Target, a SKP1-like protein from land plants (Embryophyta): MSSTRSIILKSSDGESFEVEEAVALESQTIKHMIEDECADDGIPLPNVTSRILSKVIEYCKKHVDADRASSVADDDLKAWDAEFVKVDQATLFDLILAANYLNIKGLLDLTCQTVADIIKGKTPEEIRKTFNIKNDFTPEEEEEVRRENQWAFE

Starting design, a 91-residue minibinder: DKKEELRILLALFIFLLPHFANKINDELDAEAFDLKEDFDNGDDDDDVIDGIKDLLKKFKPKISGESPEDKKFFYALVHLFQTIQRLRRKQ

Modelled complex:
Amino acid sequence: MSSTRSIILKSSDGESFEVEEAVALESQTIKHMIEDECADDGIPLPNVTSRILSKVIEYCKKHVDADRASSVADDDLKAWDAEFVKVDQATLFDLILAANYLNIKGLLDLTCQTVADIIKGKTPEEIRKTFNIKNDFTPEEEEEVRRENQWAFE
Amino acid sequence: DKKEELRILLALFIFLLPHFANKINDELDAEAFDLKEDFDNGDDDDDVIDGIKDLLKKFKPKISGESPEDKKFFYALVHLFQTIQRLRRKQ
Repeated sequence: MSSTRSIILKSSDGESFEVEEAVALESQTIKHMIEDECADDGIPLPNVTSRILSKVIEYCKKHVDADRASSVADDDLKAWDAEFVKVDQATLFDLILAANYLNIKGLLDLTCQTVADIIKGKTPEEIRKTFNIKNDFTPEEEEEVRRENQWAFE
Repeated sequence: DKKEELRILLALFIFLLPHFANKINDELDAEAFDLKEDFDNGDDDDDVIDGIKDLLKKFKPKISGESPEDKKFFYALVHLFQTIQRLRRKQ
């Protein structure tokens, strides 16, 4: 059975992760490598650290298990996802980058929605503070950009 | 470093665009995805920023019938874009 096959994933910092093939197939990038028979010696992921890869694998495994269990309530999985993204912003951004490079649609949607929730209703100053961007803009520079974008608020 | 801050915010914006567009309109979703591909392929920052502005202008007439939450998200995207524009001018 294809679901019993194991795939080795190699993080950028040299750690190997053995995962069930079904879990690896949540990534379209990894799926293509498996289909091209490029997985025999492990699949190197040069831009994903072991810390981030372990979290990606956790997400993928939870969602594979939920799909198989058919009795898992949609609200229970949503609650798990909500807890999963309770991470600092640097980790959240690293997850977005990893989800994008690995083509994991569900993870990308979840992490992007989390960012959307963080910025929703915020002013430019609040957004700047949220992302730790130093305010070295003059009032004149701020007003010019505000006027350039006034069309959005009309 | 202002250059790094700009690149981080551009990446964030570009990844958010298809997520928002998907909720609004299939044609805009396709345009947002195309812009994301341009960014991923290393297009010039100024061209990407121009593409973002053009796409936001196309979103504007589509949000009038959307939920209050989607309207707030649109305004947050415009505010994030303003931050990007200010960072670019400091380059």

The site was a broad, mostly helical surface. Binder helix 1 crossed a largely hydrophobic target patch that included Phe93, Ile96, Val115 and Phe131. Helix 4 ran from target Ala116 past Phe137 to an acidic stretch around Val145. Helix 3 met target Trp151 and Ala152, and helix 2 reached target Asn100. All structures and binding effects here were computed rather than measured, and may be mistaken.

## Round 1: R86L

Binder Arg86, on helix 4, lay against target Phe137, Glu142 and Val145. The R86L variant's predicted grip on the target was far tighter than before, and it became the incumbent. Leucine kept those neighbours and added target Glu141, while binder Thr83 gained contact with target Arg128. Arginine had formed no salt bridge despite the nearby acids, so a compact hydrophobe probably made better use of Phe137 and Val145.

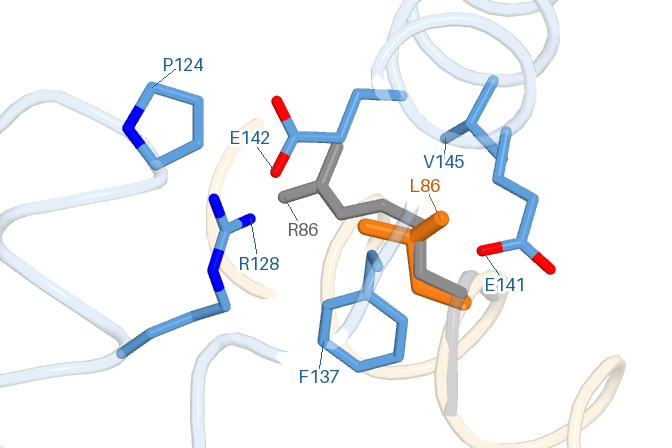
R86L, with the old side chain gray, the new one orange, and target residues including Phe137, Glu142 and Val145 blue. These views use one predicted model apiece and draw its polar contacts as dashes; some don't hold up in repeat predictions, and the text doesn't count them.

## Round 2: L87E

Next door, binder Leu87 touched target Ile133 and Phe137. When it came to L87E, predicted binding got far worse, and the edit was dropped. Glutamate retained only Ile133, and binder Lys2, Glu5 and Leu9 each lost a contact. A charge in this hydrophobic spot seems to have unsettled helix 1 as well.

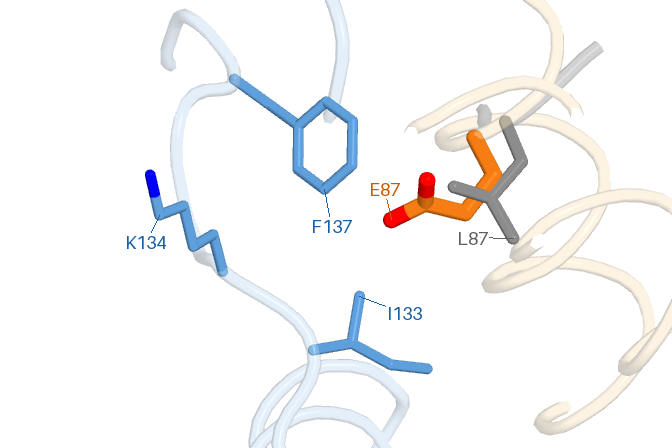
L87E beside target Ile133, Lys134 and Phe137.

## Round 3: Q82M

The binder was changed by Q82M, where glutamine had rested on target Val145 and Asn149. What followed for predicted binding was no net effect, so Gln82 stayed. Methionine also reached target Pro124, Arg146 and Phe153, but binder Phe74 lost target Ala152, which may have offset the gain.

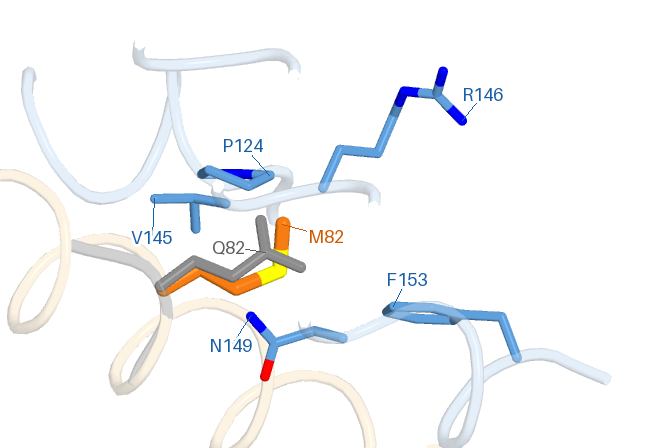
Q82M among target Pro124, Val145, Arg146, Asn149 and Phe153.

## Round 4: E5L

Binder Glu5, early in helix 1, leaned on target Ile133. The E5L variant was predicted to bind less strongly than the incumbent and was set aside. Leucine still met Ile133, but binder Lys2 lost its hydrogen bond to the backbone of target Lys134. Glutamate may have helped position that lysine.

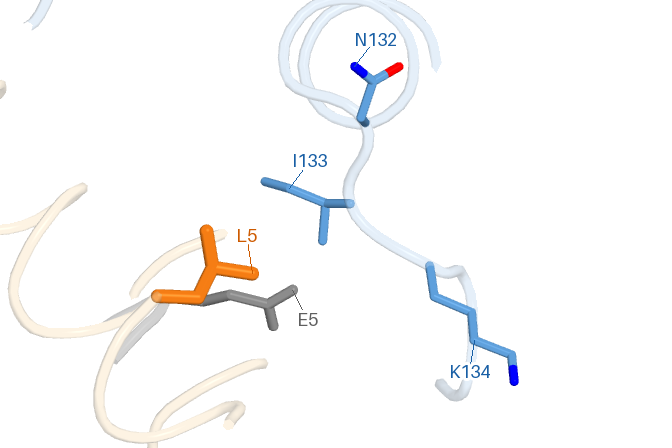
E5L near target Asn132, Ile133 and Lys134.

## Round 5: K2R

K2R replaced binder Lys2, which hydrogen-bonded to the backbone of target Lys134 and formed a salt bridge with target Asp136. The variant's modelled grip was about as tight as before, and lysine remained. Arginine preserved both interactions and added packing against target Lys134 and Phe137, suggesting that either basic residue could do the job.

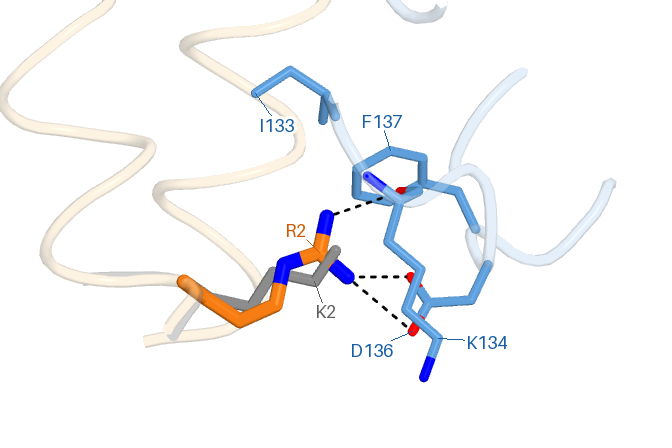
K2R with target Lys134, Asp136 and Phe137.

## Round 6: H19S/K60F/F74V

Binder His19 touched target Asp109, Cys112 and Gln113, hydrogen-bonding to the last. Binder Lys60 and Phe74 both contacted target Trp151 and Ala152, and Lys60 also bonded to the target backbone at Ala152 and Glu154. With H19S/K60F/F74V, computed binding got far worse, and the incumbent stood.

The variant could not be placed reliably on the target. Serine and valine would offer less packing surface, and a phenylalanine side chain cannot donate lysine's hydrogen bonds, but no single edit could be blamed.

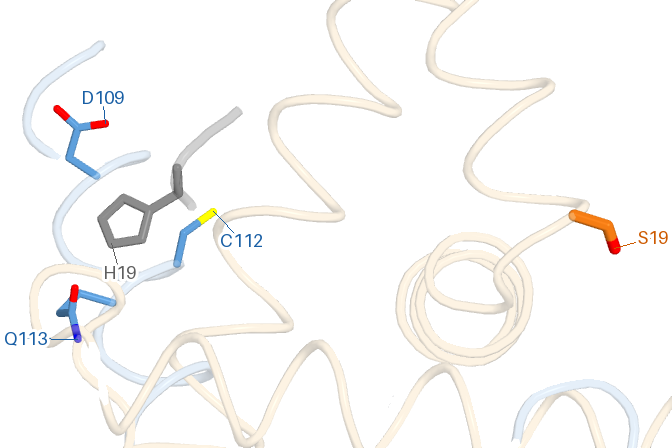
H19S near target Asp109, Cys112 and Gln113, with the variant overlaid on the earlier design's pose.

## Round 7: L16M

L16M altered a binder leucine on helix 1 that sat against target Cys112 and Val115. No net change in predicted binding followed, and Leu16 was retained. Methionine met the same pair, so the two similarly sized hydrophobes appeared interchangeable.

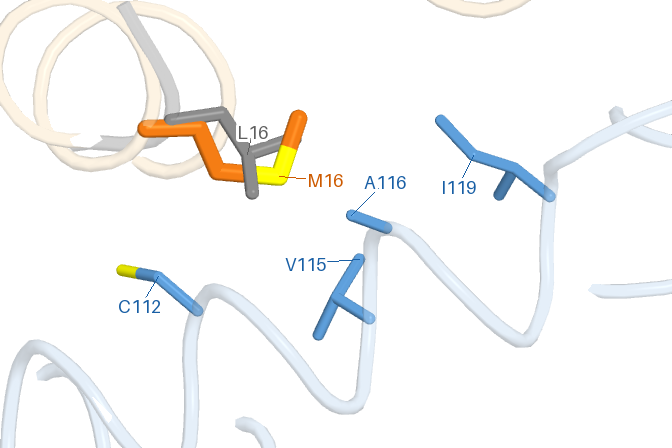
L16M facing target Cys112, Val115, Ala116 and Ile119.

## Round 8: H19F/N22E/K72E

Binder His19 still lay on target Asp109, Cys112 and Gln113. Binder Asn22 had no consistent partner, and binder Lys72 touched target Lys120. The H19F/N22E/K72E variant was predicted to bind more strongly than the incumbent, and all three edits were carried forward.

Phe19 covered histidine's neighbours without its hydrogen bond. Glu22 formed a salt bridge with target Lys105, though it came close to the like-charged target Asp109. Glu72 stayed against Lys120, now joined by binder Phe73. Binder Lys23 lost its bond to target Gln113, and binder Arg89 lost contact with target Glu144. Hydrophobic packing, the salt bridge and relief of repulsion between lysines could all have helped, but their shares were not separated.

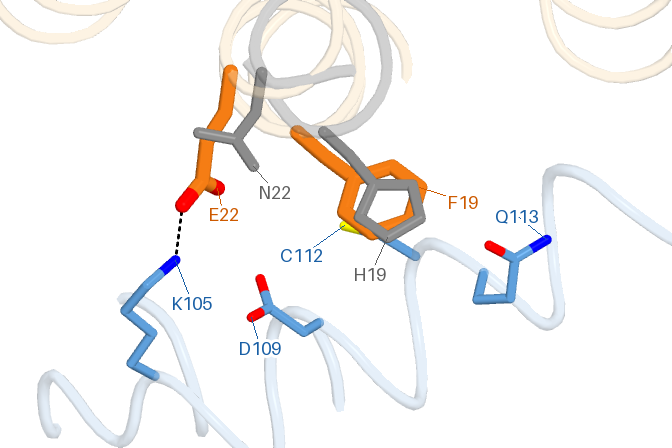
H19F and N22E with target Lys105, Asp109, Cys112 and Gln113.

## Round 9: E72W

E72W replaced the binder's new glutamate beside target Lys120. The variant's predicted grip was looser than before, so Glu72 stayed. Tryptophan still touched Lys120, but binder Phe73 no longer did. The bulky ring may have crowded its neighbour while giving up a favourable charge.

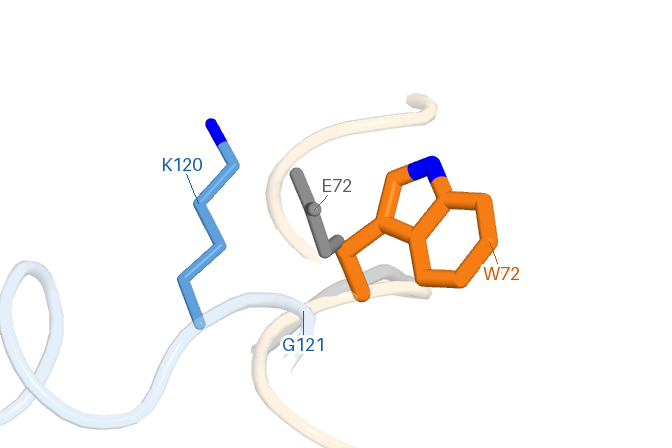
E72W beside target Lys120 and Gly121.

## Round 10: T83I

Binder Thr83, on helix 4, contacted target Arg128. With T83I, modelled binding stayed about where it was, and the edit was not kept. Isoleucine met target Pro124 instead, while binder Lys23 regained its bond to target Gln113 and binder Lys90 settled against target Asp136. These shifts apparently balanced out.

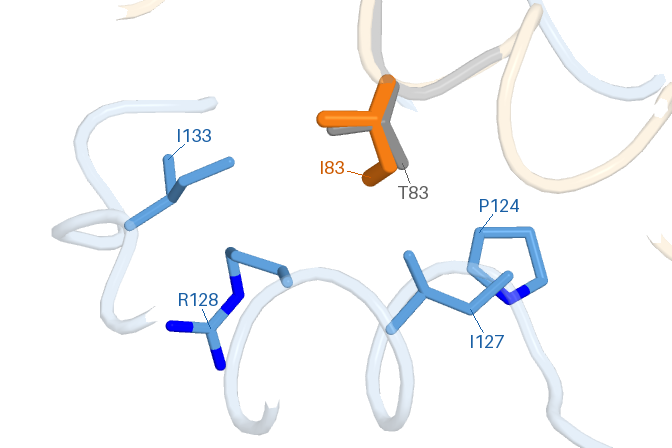
T83I among target Pro124, Ile127, Arg128 and Ile133.

## Round 11: L12I

The binder was changed by L12I, at a leucine nestled among target Phe93, Val115 and Phe131. The predicted result was no net effect on binding, leaving Leu12 in place. Isoleucine kept Phe93 and traded the others for target Ile96, and binder Leu9 also reached Phe93. The patch seemed to accept either hydrophobic arrangement.

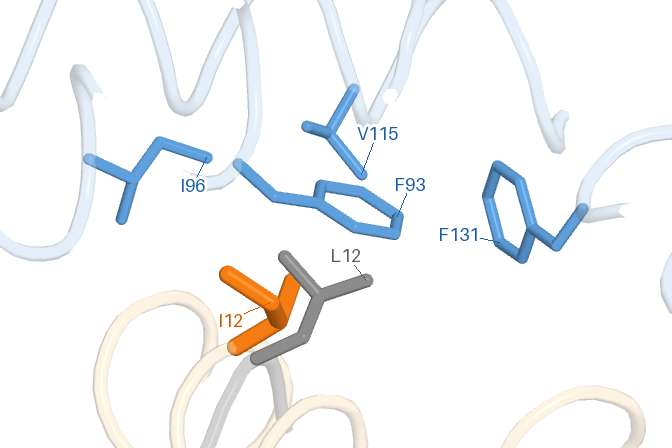
L12I among target Phe93, Ile96, Val115 and Phe131.

## Round 12: F15L

Binder Phe15, a turn further along helix 1, pressed against target Ile96, Leu97 and Asn100. The F15L variant was computed to bind more strongly than the incumbent and replaced it. Leucine kept Ile96 and Asn100 but lost Leu97, so the contacts alone did not explain the gain. The smaller side chain may have fitted with less strain.

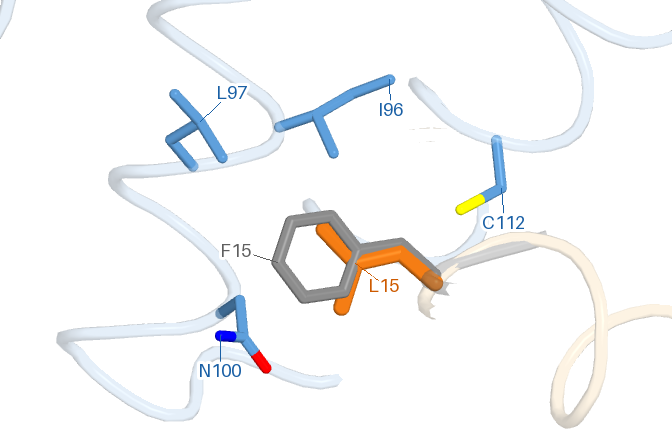
F15L beside target Ile96, Leu97 and Asn100.

## Round 13: H79D

Binder His79 hydrogen-bonded to the backbone of target Lys122 and touched target Thr123, Pro124 and Phe153. The H79D variant's predicted grip was no appreciably tighter or looser a hold than before, and histidine remained. Aspartate kept only Pro124, but binder Thr83 gained a hydrogen bond to target Arg128 and contact with target Ile133, possibly compensating.

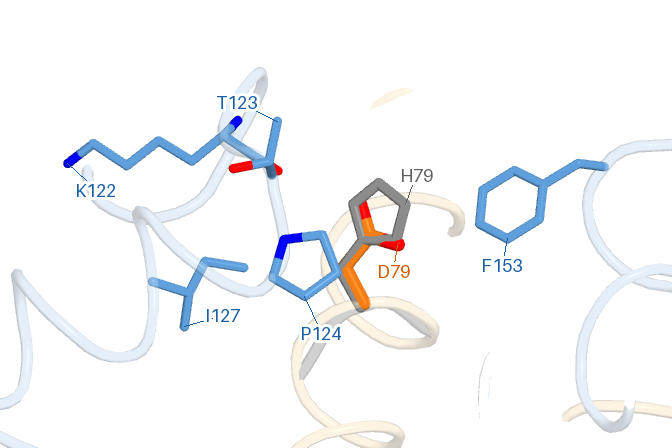
H79D with target Lys122, Thr123, Pro124 and Phe153.

## Round 14: K53Q

Binder Lys53, on helix 3, only grazed target Glu148. When it came to K53Q, predicted binding was essentially unchanged, and the incumbent stood. Glutamine found no lasting partner, consistent with a peripheral position.

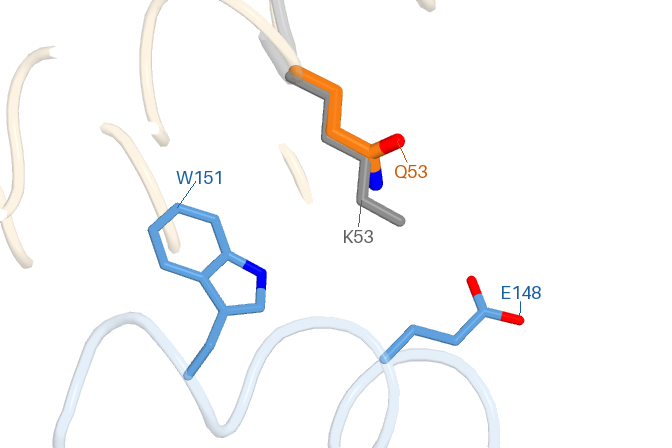
K53Q with target Glu148 and Trp151.

## Round 15: K36F/L80K/K90Q

The binder was changed by K36F/L80K/K90Q. Its Lys36 had hydrogen-bonded to target Asn100, and its Leu80 had rested on target Ile127 and Phe131. Its Lys90 had engaged the target through a backbone hydrogen bond at Asp136, packing at Phe137 and a salt bridge with Glu141. What followed was a large impairment of predicted binding, and the edits were discarded.

No dependable bound structure emerged. Placing a charge in Leu80's hydrophobic seat was a plausible cause, but so was removing either lysine's polar contacts.

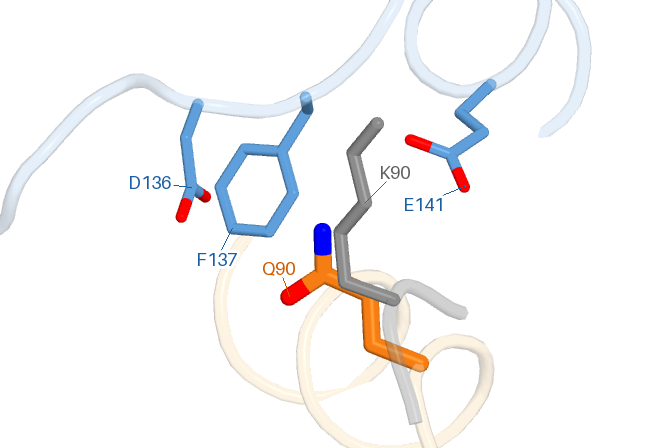
K90Q with target Asp136, Phe137 and Glu141.

## Round 16: T83I

T83I recurred in a binder now carrying Leu15, with Thr83 still against target Arg128. The variant was predicted to bind about as strongly as the incumbent and was not adopted. Isoleucine again switched to target Pro124. Binder Lys2 and Lys90 added packing with target Asp136, and binder Glu72 with target Gly121, apparently without net benefit.

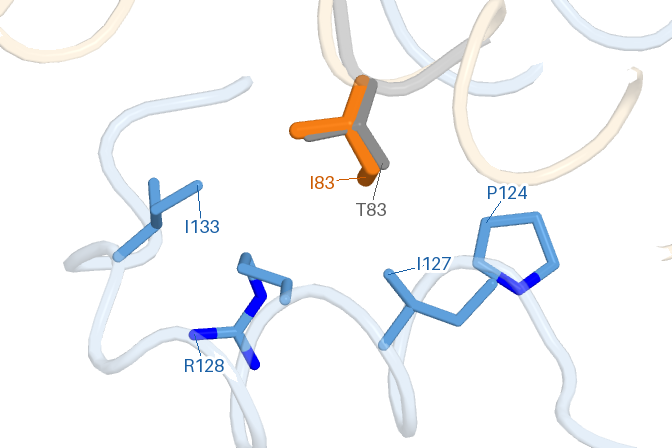
T83I beside target Pro124, Ile127, Arg128 and Ile133.

## The resulting design

The best design was the round 12 variant, carrying F15L/H19F/N22E/K72E/R86L. It was predicted to bind far better than the start, with a confidently modelled interface.

Final sequence: DKKEELRILLALFILLLPFFAEKINDELDAEAFDLKEDFDNGDDDDDVIDGIKDLLKKFKPKISGESPEDKEFFYALVHLFQTIQLLRRKQ

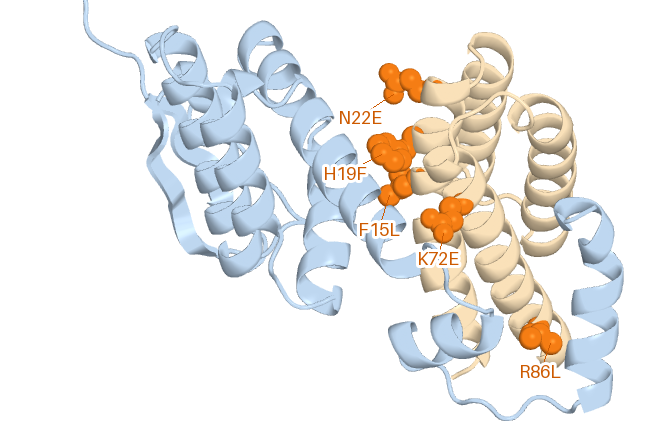
The final complex, with the target pale blue, the binder pale orange and side chains differing from the start as orange spheres.

The predictions favoured hydrophobic faces on binder helices 1 and 4, bordered by suitable polar groups. On helix 4, they most clearly preferred Leu86 to arginine against target Phe137 and Val145, and Leu87 to glutamate against target Ile133. On helix 1, they preferred Leu15 to phenylalanine and tolerated similar aliphatic residues at 12 and 16. Binder Phe19, Glu22 and Glu72 were favoured as a set, with the acids facing target Lys105 and Lys120.

The models also supported keeping binder Glu5 and a basic residue at position 2. Binder Lys36, Lys60, Phe74, Leu80 and Lys90 looked worth preserving, although they were changed only in groups. The edits at binder positions 53, 79, 82 and 83 made little predicted difference. The predictions argued against charge in the hydrophobic contacts and against replacing the binder's glutamates at 5 and 72 with hydrophobes, and they did not reliably reward a side chain simply for touching more of the target.